The target is a DUF2794 domain-containing protein from Alphaproteobacteria.

Target sequence: MARLPPEDAVSQPPRRTIFFDRRELGAILSAYGRGVAQGDWKDYAMDALSDRALFSIYRRASENPLYQIEKRPELANRQGAWAILSAQGMVLRRGRDLATLLRFFDRKRFALIGE

Starting nanobody, numbered sequentially along its chain: EVQLVESGGGVVQPGGSLRLSCAASGFFFEIYRMYWYRQAAGIERELIASIAIFSSPKYVKSVKGRFTISRDNSENTMYLQMNSLRAEDTGLYYCAKGKGAGSGDPFAPPEAMDYWGQGTLVTVSS

This is the structural model for those sequences.
């Protein structure tokens, strides 16, 4: 850690960001790769924030994401740390197990048949 | 700490080939778009090519068909194979890392980079 962040005016709070770990990234990238292979998804972005990590999935990089995969550790003991968000930021699915959550994309792919 | 170290530059005659390497460390290399830039005397840095996971390599028109960018995520290394070199390819070649993790802008400007290597010199003498 070579960079020292500026200090806040009121206090010196710990500088924390929420990241995906390697196993989590592996699972997310595997699901993402399947979406790319099917022609549905083209671009992704990742953000590490003070309270959450986001993996954003795009049809085109110039527009809003189609989906975001969100990790919020503060919710781990409640509704679950993991969520899939819509383009509008609405929670489409939440859960405690990432692998189970990611199956949403398999179910979403087949949902149009039943409508 | 992030480090990018280029190698493979040298002096070559027109029509020749060189292979550049960029060894990366200090970050999760796989999830970032990586870029090759070059700088000729009196000119600002210009993009050559870029590459991200799960997408095809991207090139500027002047090098497409002659240069090939590739990456080996297991070795944290990016490559630039330069064939059919011309005098106008002479310059200092840099690798660069984009500020955000993601597939990134394939043709991002230099201001979108947060780390640069020191560069490796390529001279194509006529």
């Amino acid at each position: 850690m070579a960079r020292l962040p500026p200090e806040d005016a009121v206090s010196q709070p710990p500088r924390r960001t929420i990241f995906f770990d390697r196993r989590e990234l592996g699972a997310i990238l595997s699901a993402y790769g399947r979406g790319v292979a099917q022609g549905d998804w083209k671009d992704y972005a990742m953000d590490a924030l003070s309270d959450r990590a986001l993996f954003s999935i795009y049809r085109r990089a110039s527009e809003n994401p189609l989906y975001q995969i969100e990790k919020r550790p503060e919710l781990a003991n409640r509704q679950g740390a993991w969520a899939i968000l819509s383009a509008q930021g609405m929670v489409l699915r939440r859960g405690r197990d990432l692998a189970t959550l990611l199956r949403f994309f398999d179910r979403k792919r087949f949902a149009l048949i039943g409508e | 700490e992030v480090q990018l170290v280029e190698s493979g530059g040298g002096v070559v005659q027109p029509g020749g080939s060189l292979r550049l390497s960029c060894a990366a460390s200090g970050f999760f290399f796989e999830i970032y778009r990586m870029y090759w830039y070059r700088q000729a005397a009196g000119i600002e840095r210009e993009l050559i090519a870029s590459i991200a996971i799960f997408s095809s390599p991207k090139y500027v028109k002047s090098v497409k068909g002659r240069f090939t960018i590739s990456r080996d995520n297991s070795e944290n290394t990016m490559y630039l194979q330069m064939n059919s070199l011309r005098a106008e390819d002479t310059g200092l070649y840099y690798c660069a890392k984009g500020k955000g993790a993601g597939s990134g802008d394939p043709f991002a400007p230099p201001e979108a980079m947060d780390y640069w290597g020191q560069g490796t010199l390529v001279t194509v003498s006529s």

All structures and outcomes here are computed predictions, not measurements.

Problem: The first trial is Ser103→Tyr, in the binder's CDR3 loop. The serine sits against target Asp43 and Tyr44, hydrogen bonding to the aspartate and to the tyrosine's backbone. If this variant were built, would it beat the starting design?

Solution: Probably not; it is predicted to fall far short. No reliable bound arrangement emerges, perhaps because a bulky ring cannot fit where the small hydroxyl meets the target's strand.

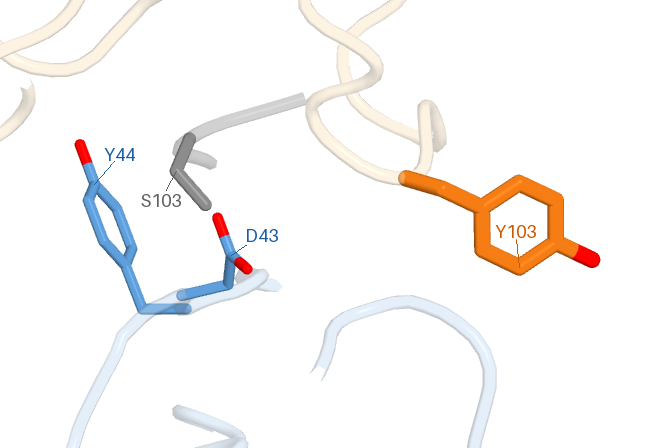
Ser103→Tyr overlaid on the earlier pose, with the old side chain in gray, the new one in orange, and target Asp43 and Tyr44 in blue. In every panel, a dashed line is a polar contact in that particular model; the text goes by what most predictions agree on, which may be fewer bonds.

Problem: Next is Phe54→Glu/Ala101→Tyr. In CDR2, Phe54 rests on target helix residues Leu29, Tyr32, Gly33 and Val36. In CDR3, Ala101 touches target Met46 and pairs with its backbone. Does this improve, impair or maintain binding?

Solution: It likely impairs binding severely, and the modelled placement is uncertain. Charge on a greasy helix face could be costly, as could crowding at the strand, but the trial cannot separate them.

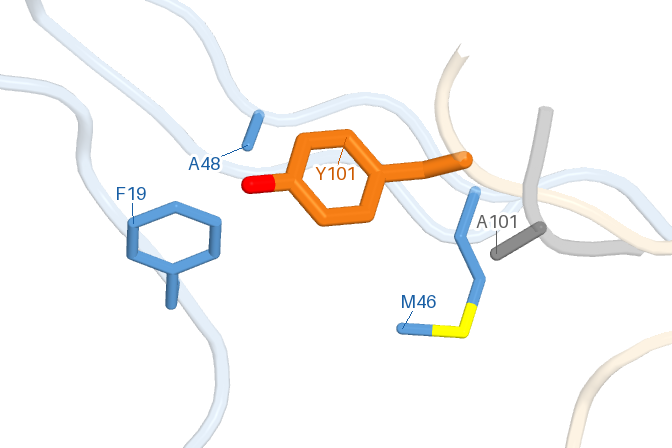
Ala101→Tyr on the earlier pose, near target Phe19, Met46 and Ala48.

Problem: In CDR1, Ile31 leans on target Met46 and makes a backbone hydrogen bond to target Tyr44, which binder Ser103 also holds. What does Ile31→Tyr/Ser103→Tyr do to binding?

Solution: It sharply weakens predicted binding, leaving no dependable complex. Tyr103 does that alone, so we learn little about Tyr31.

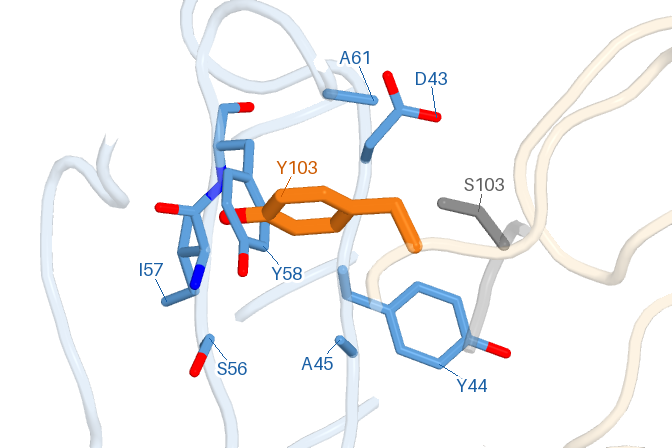
Ser103→Tyr on the earlier pose, among target residues including Asp43, Tyr44 and Tyr58.

Problem: Gly102, in CDR3, only grazes target Tyr44 and Ala45. Would a Gly102→Thr variant outperform the starting design?

Solution: Probably not; it is computed to be far worse, with no settled position on the target. Glycine may allow a close approach or a backbone bend that branched threonine cannot manage.

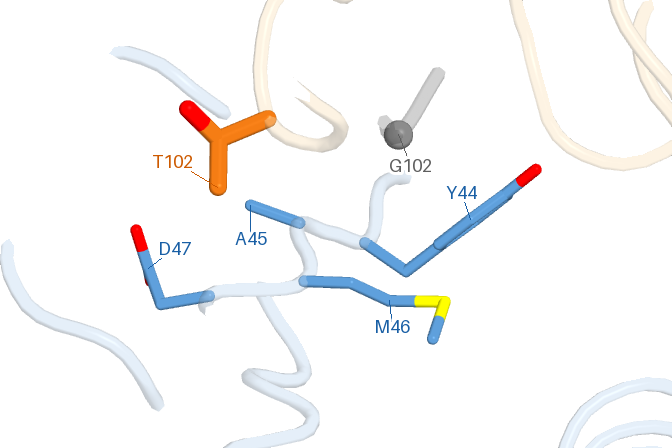
Gly102→Thr on the earlier pose, beside target Tyr44 through Asp47.

Problem: Another CDR3 glycine, Gly104, has no consistent contact with the target. Is Gly104→Leu expected to improve, impair or maintain binding?

Solution: It likely improves binding greatly. Leu104 nestles against target Asp43, Ala45, Tyr58 and Ala61, plausibly burying a patch that glycine leaves open. The binder shifts, so Phe54 loses target Leu29 and Ser103 stops pressing on target Asp43, though that hydrogen bond survives. This becomes the working design.

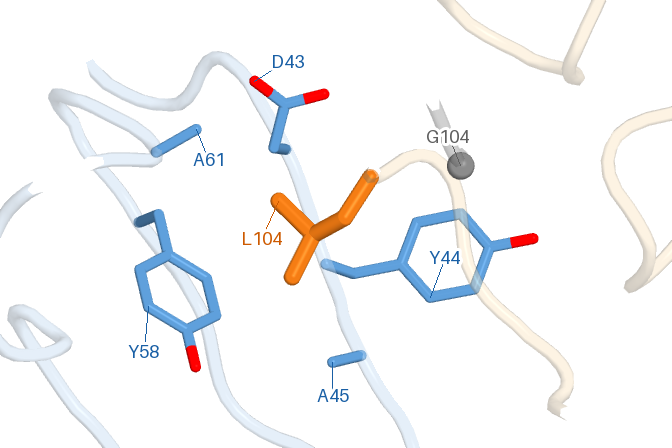
Gly104→Leu with target Asp43, Ala45, Tyr58 and Ala61.

Problem: Binder Ser103 still hydrogen bonds to target Asp43 and the Tyr44 backbone. What does Ser103→Thr, which keeps the hydroxyl and adds a methyl, do to binding?

Solution: It impairs predicted binding heavily. Thr103 preserves the hydrogen bonds and adds packing against target Asp43, so the contacts don't explain the loss. The binder does move, hinting that even a methyl is hard to accommodate.

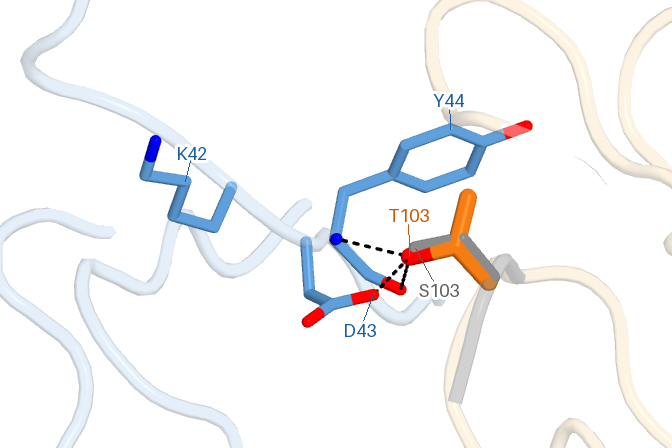
Ser103→Thr with target Lys42, Asp43 and Tyr44.

Problem: Gly102→Leu puts a large hydrophobic side chain where the binder skims target Tyr44 and Ala45. Assuming it were built, would it beat the working design?

Solution: Probably not; it is expected to trail badly, and no convincing complex forms in the prediction. Leucine branches farther from the backbone than threonine, so the trouble may be the loss of glycine itself.

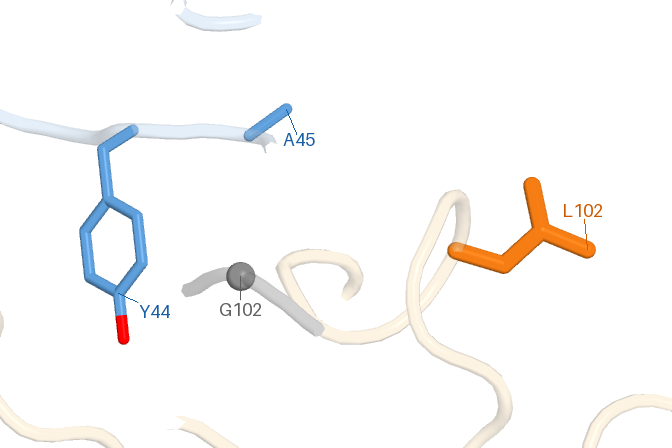
Gly102→Leu on the earlier pose, next to target Tyr44 and Ala45.

Problem: In CDR1, Phe28 lies against target Arg22 and Leu25, while binder Leu104 covers the patch around target Tyr58. Does Phe28→Tyr/Leu104→Pro improve, impair or maintain binding?

Solution: It likely impairs binding by a wide margin, with the modelled fit left unresolved. Proline could sacrifice leucine's reach and distort the loop, though the new hydroxyl at position 28 may contribute.

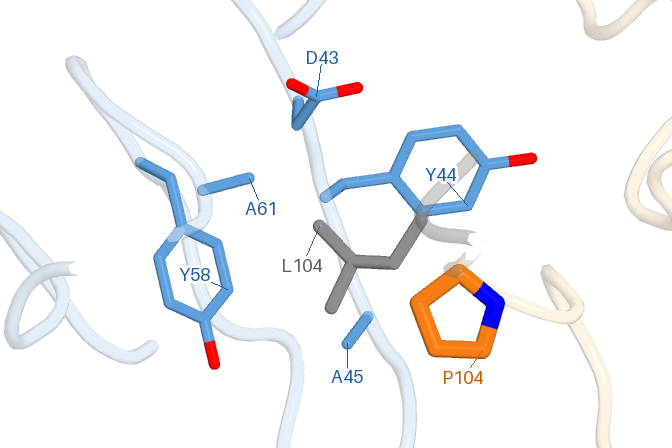
Leu104→Pro on the earlier pose, facing target Asp43, Tyr58 and Ala61.

Problem: Ser55, in CDR2, brushes target Lys42, much as binder Gly102 brushes target Tyr44 and Ala45. How does Ser55→Gly/Gly102→Ala affect binding?

Solution: Predicted binding drops steeply, and the binder cannot be placed reliably. That fits a need for glycine at 102, but a loosened CDR2 could also be responsible.

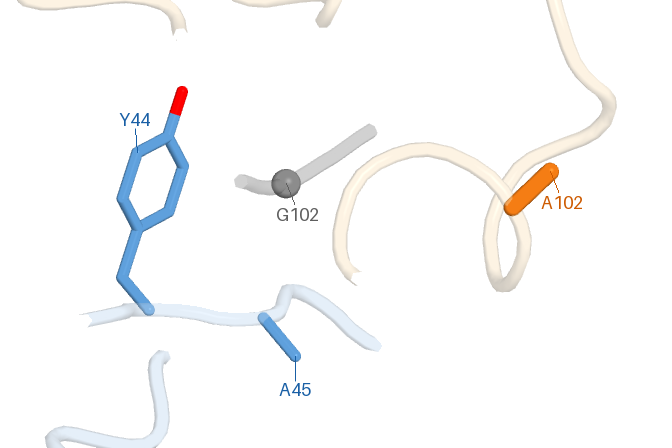
Gly102→Ala on the earlier pose, alongside target Tyr44 and Ala45.

Problem: Binder Phe54 now rests on target Tyr32, Gly33 and Val36, and Ser103 bonds to target Asp43 and Tyr44. Would Phe54→Tyr/Ser103→Trp bind better than the working design?

Solution: Probably not; the prediction puts it far behind, without a trustworthy arrangement. Tryptophan is the natural suspect, given how tyrosine and threonine fare at 103, but this trial isolates neither swap.

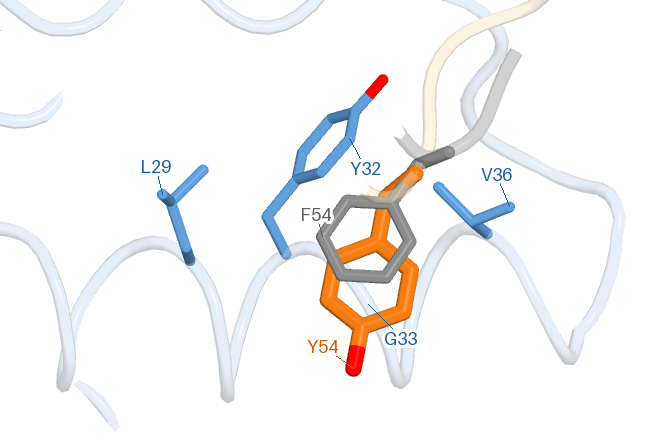
Phe54→Tyr with target Leu29, Tyr32, Gly33 and Val36.

Problem: Phe28→Thr/Ile31→Val trims CDR1. Phe28 contacts target Arg22 and Leu25, and Ile31 contacts target Met46 and Tyr44. Should we expect binding to improve, suffer or hold?

Solution: It likely improves. In the model, Thr28 only grazes target Leu25, while Val31 tucks against target Leu25, Leu29 and Met46 and keeps its backbone bond to Tyr44. Smaller side chains may let the loop settle closer, though neither swap can take the credit alone. Both join Leu104 in the working design.

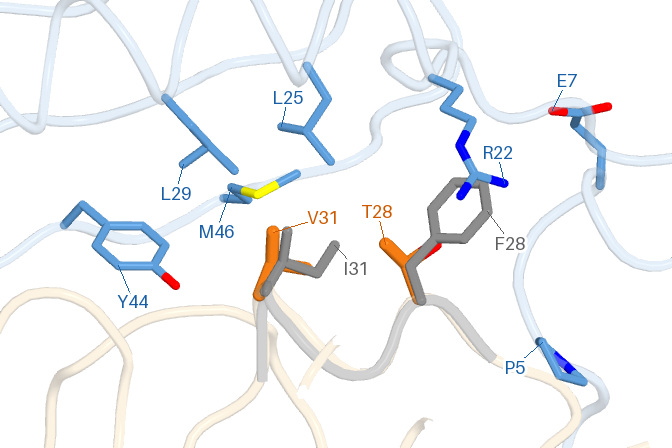
Phe28→Thr/Ile31→Val with target Arg22, Leu25, Leu29, Tyr44 and Met46.

Problem: In CDR2, Ile53 currently touches target Leu29 and Tyr44, while Gly100 in CDR3 has no regular partner. What does Ile53→Leu/Gly100→Arg do to binding?

Solution: It enhances predicted binding. Leu53 keeps only target Leu29, while Arg100 lies against target Ala45 and forms a salt bridge with Asp47. Pairing with that acidic side chain is an appealing explanation, but the swaps are not tested separately. The working design takes both.

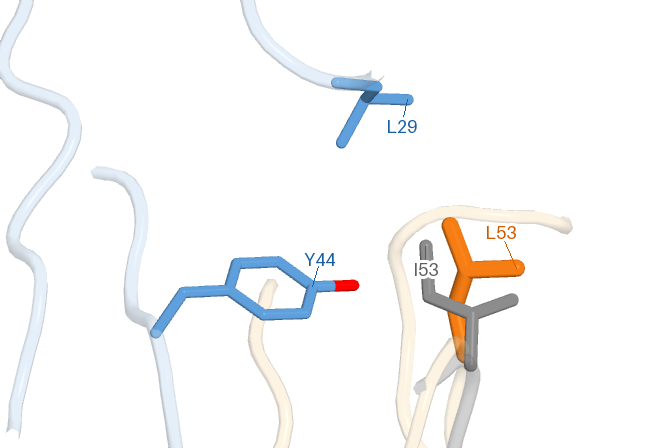
Ile53→Leu near target Leu29 and Tyr44, with the old binder overlaid on the new pose.

Problem: Phe54→Tyr now comes alone, adding a hydroxyl to the binder's ring on target Tyr32, Gly33 and Val36. If built, would it beat the working design?

Solution: Probably not; they are predicted to be about even. Tyr54 meets the same residues, suggesting that the ring does the work. This also points toward Trp103 in the earlier pairing, although the surrounding design has since changed. Phe54 stays.

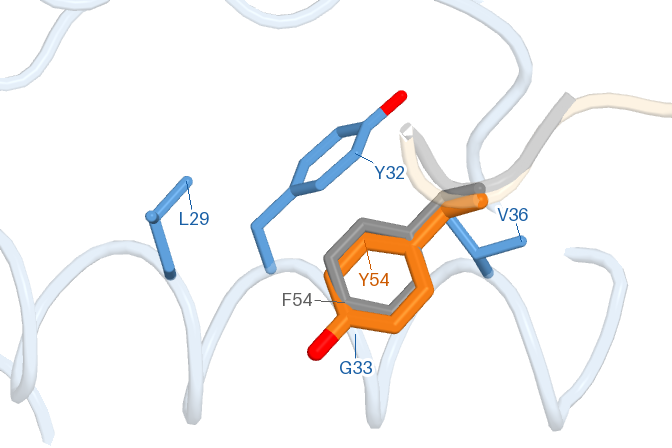
Phe54→Tyr beside target Leu29, Tyr32, Gly33 and Val36.

Problem: Binder Leu53 sits on target Leu29, and Arg100 engages target Ala45 and Asp47. Does Leu53→Tyr/Arg100→Gly improve, impair or maintain binding?

Solution: It likely impairs binding greatly. The modelled salt bridge disappears, Tyr53 makes only glancing contact with target Tyr44, and the binder shifts, with Phe54 losing target Val36. Both the missing charge and an ill-fitting ring may matter.

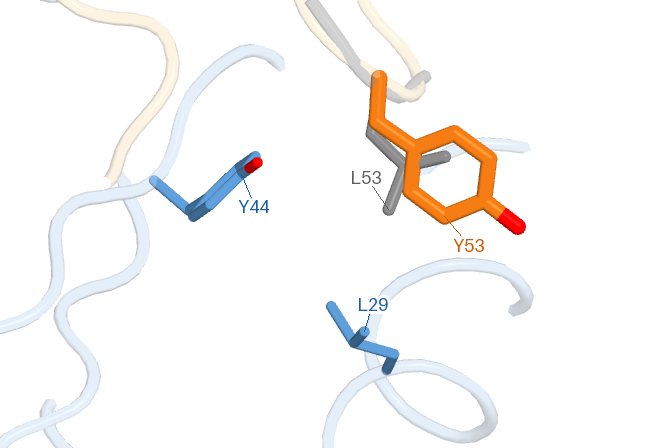
Leu53→Tyr with target Leu29 and Tyr44.

Problem: Binder Gly102 skims target Tyr44 and Ala45, and Ser103 hydrogen bonds to target Asp43 and Tyr44. What is the effect of Gly102→Glu/Ser103→Asp?

Solution: Computed binding is much weaker, and no clear binding position remains. The new acids may be repelled by target Asp43 and Asp47, but neutral replacements also fare badly at both positions, so shape could be reason enough.

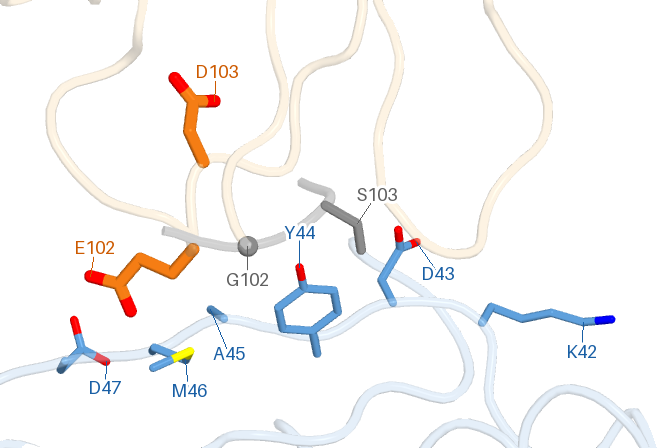
Gly102→Glu/Ser103→Asp on the earlier pose, along target Lys42 through Asp47.

Problem: Binder Ala101 pairs with the backbone of target Met46, and Leu104 now contacts target Asp43, Tyr58 and Ala61. Would Ala101→Pro/Leu104→Pro surpass the working design?

Solution: Probably not; it is predicted to be far weaker, with its placement in doubt. Proline has no backbone NH to donate and restricts the chain's shape, so either swap could disrupt pairing with the target's strand.

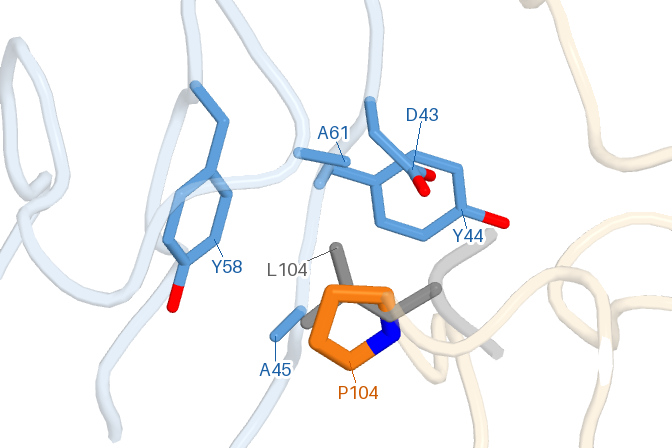
Leu104→Pro with target Asp43, Ala45, Tyr58 and Ala61.

Problem: Leu104→His puts a polar ring where the binder's leucine meets target Asp43, Tyr58 and Ala61. Does it improve, impair or maintain binding?

Solution: It likely impairs binding. Modelled His104 only brushes target Asp43, Tyr44, Ala45 and Ala61. A flat, polar ring probably fills this patch less snugly than leucine, which stays.

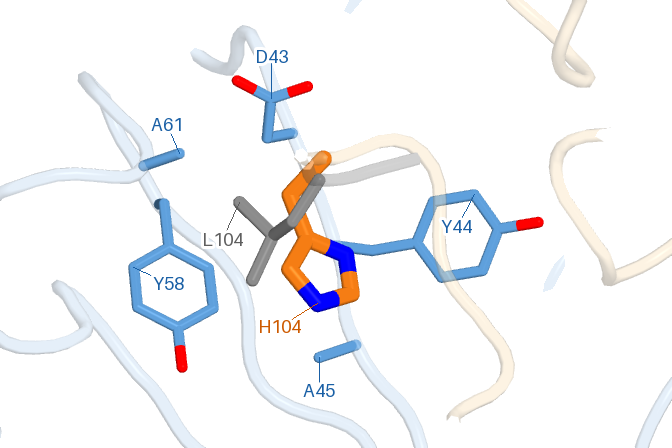
Leu104→His with target Asp43, Tyr44, Ala45, Tyr58 and Ala61.

The best design in the series carries Phe28→Thr/Ile31→Val/Ile53→Leu/Gly100→Arg/Gly104→Leu. It is predicted to bind far better than the start, and its interface is modelled with confidence.

Final sequence: EVQLVESGGGVVQPGGSLRLSCAASGFTFEVYRMYWYRQAAGIERELIASIALFSSPKYVKSVKGRFTISRDNSENTMYLQMNSLRAEDTGLYYCAKGKRAGSLDPFAPPEAMDYWGQGTLVTVSS

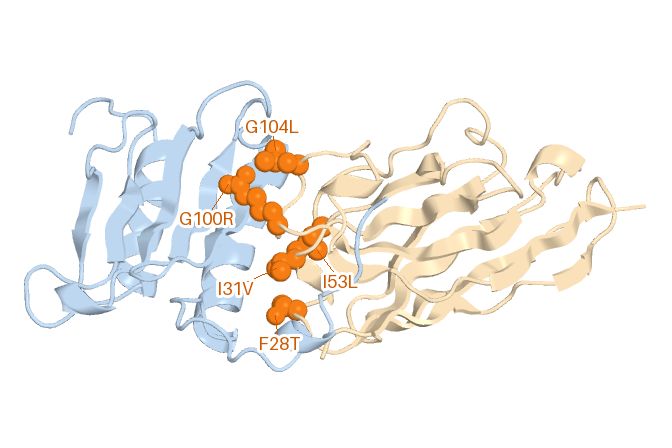
The whole final complex, with the target in pale blue, the binder in pale orange, and side chains that differ from the start as orange spheres.

So what does this target want? The predictions favor a CDR3 that lies closely along the target strand from Asp43 to Asp47. Binder Ala101 and Ser103 pair with the backbones of target Met46 and Tyr44, and the serine also bonds to target Asp43. This stretch does best with small residues, including glycine at 102. Larger side chains suit its ends: a hydrophobic leucine at 104 against target Tyr58 and Ala61, and an arginine at 100, favored together with Leu53, that reaches target Asp47.

On the target's helix, the predictions favor hydrophobic contact. Binder Val31, accompanied by the small Thr28, fits among target Leu25, Leu29 and Met46. Binder Leu53 also meets target Leu29, and either phenylalanine or tyrosine at 54 covers target Tyr32, Gly33 and Val36.

They argue most clearly against replacing binder Gly102, enlarging Ser103 even to threonine, or trading Leu104 for histidine. On the less direct evidence of combined swaps, they also disfavor prolines or acids in this stretch of CDR3, glutamate at 54, and tyrosine at 53 or 101.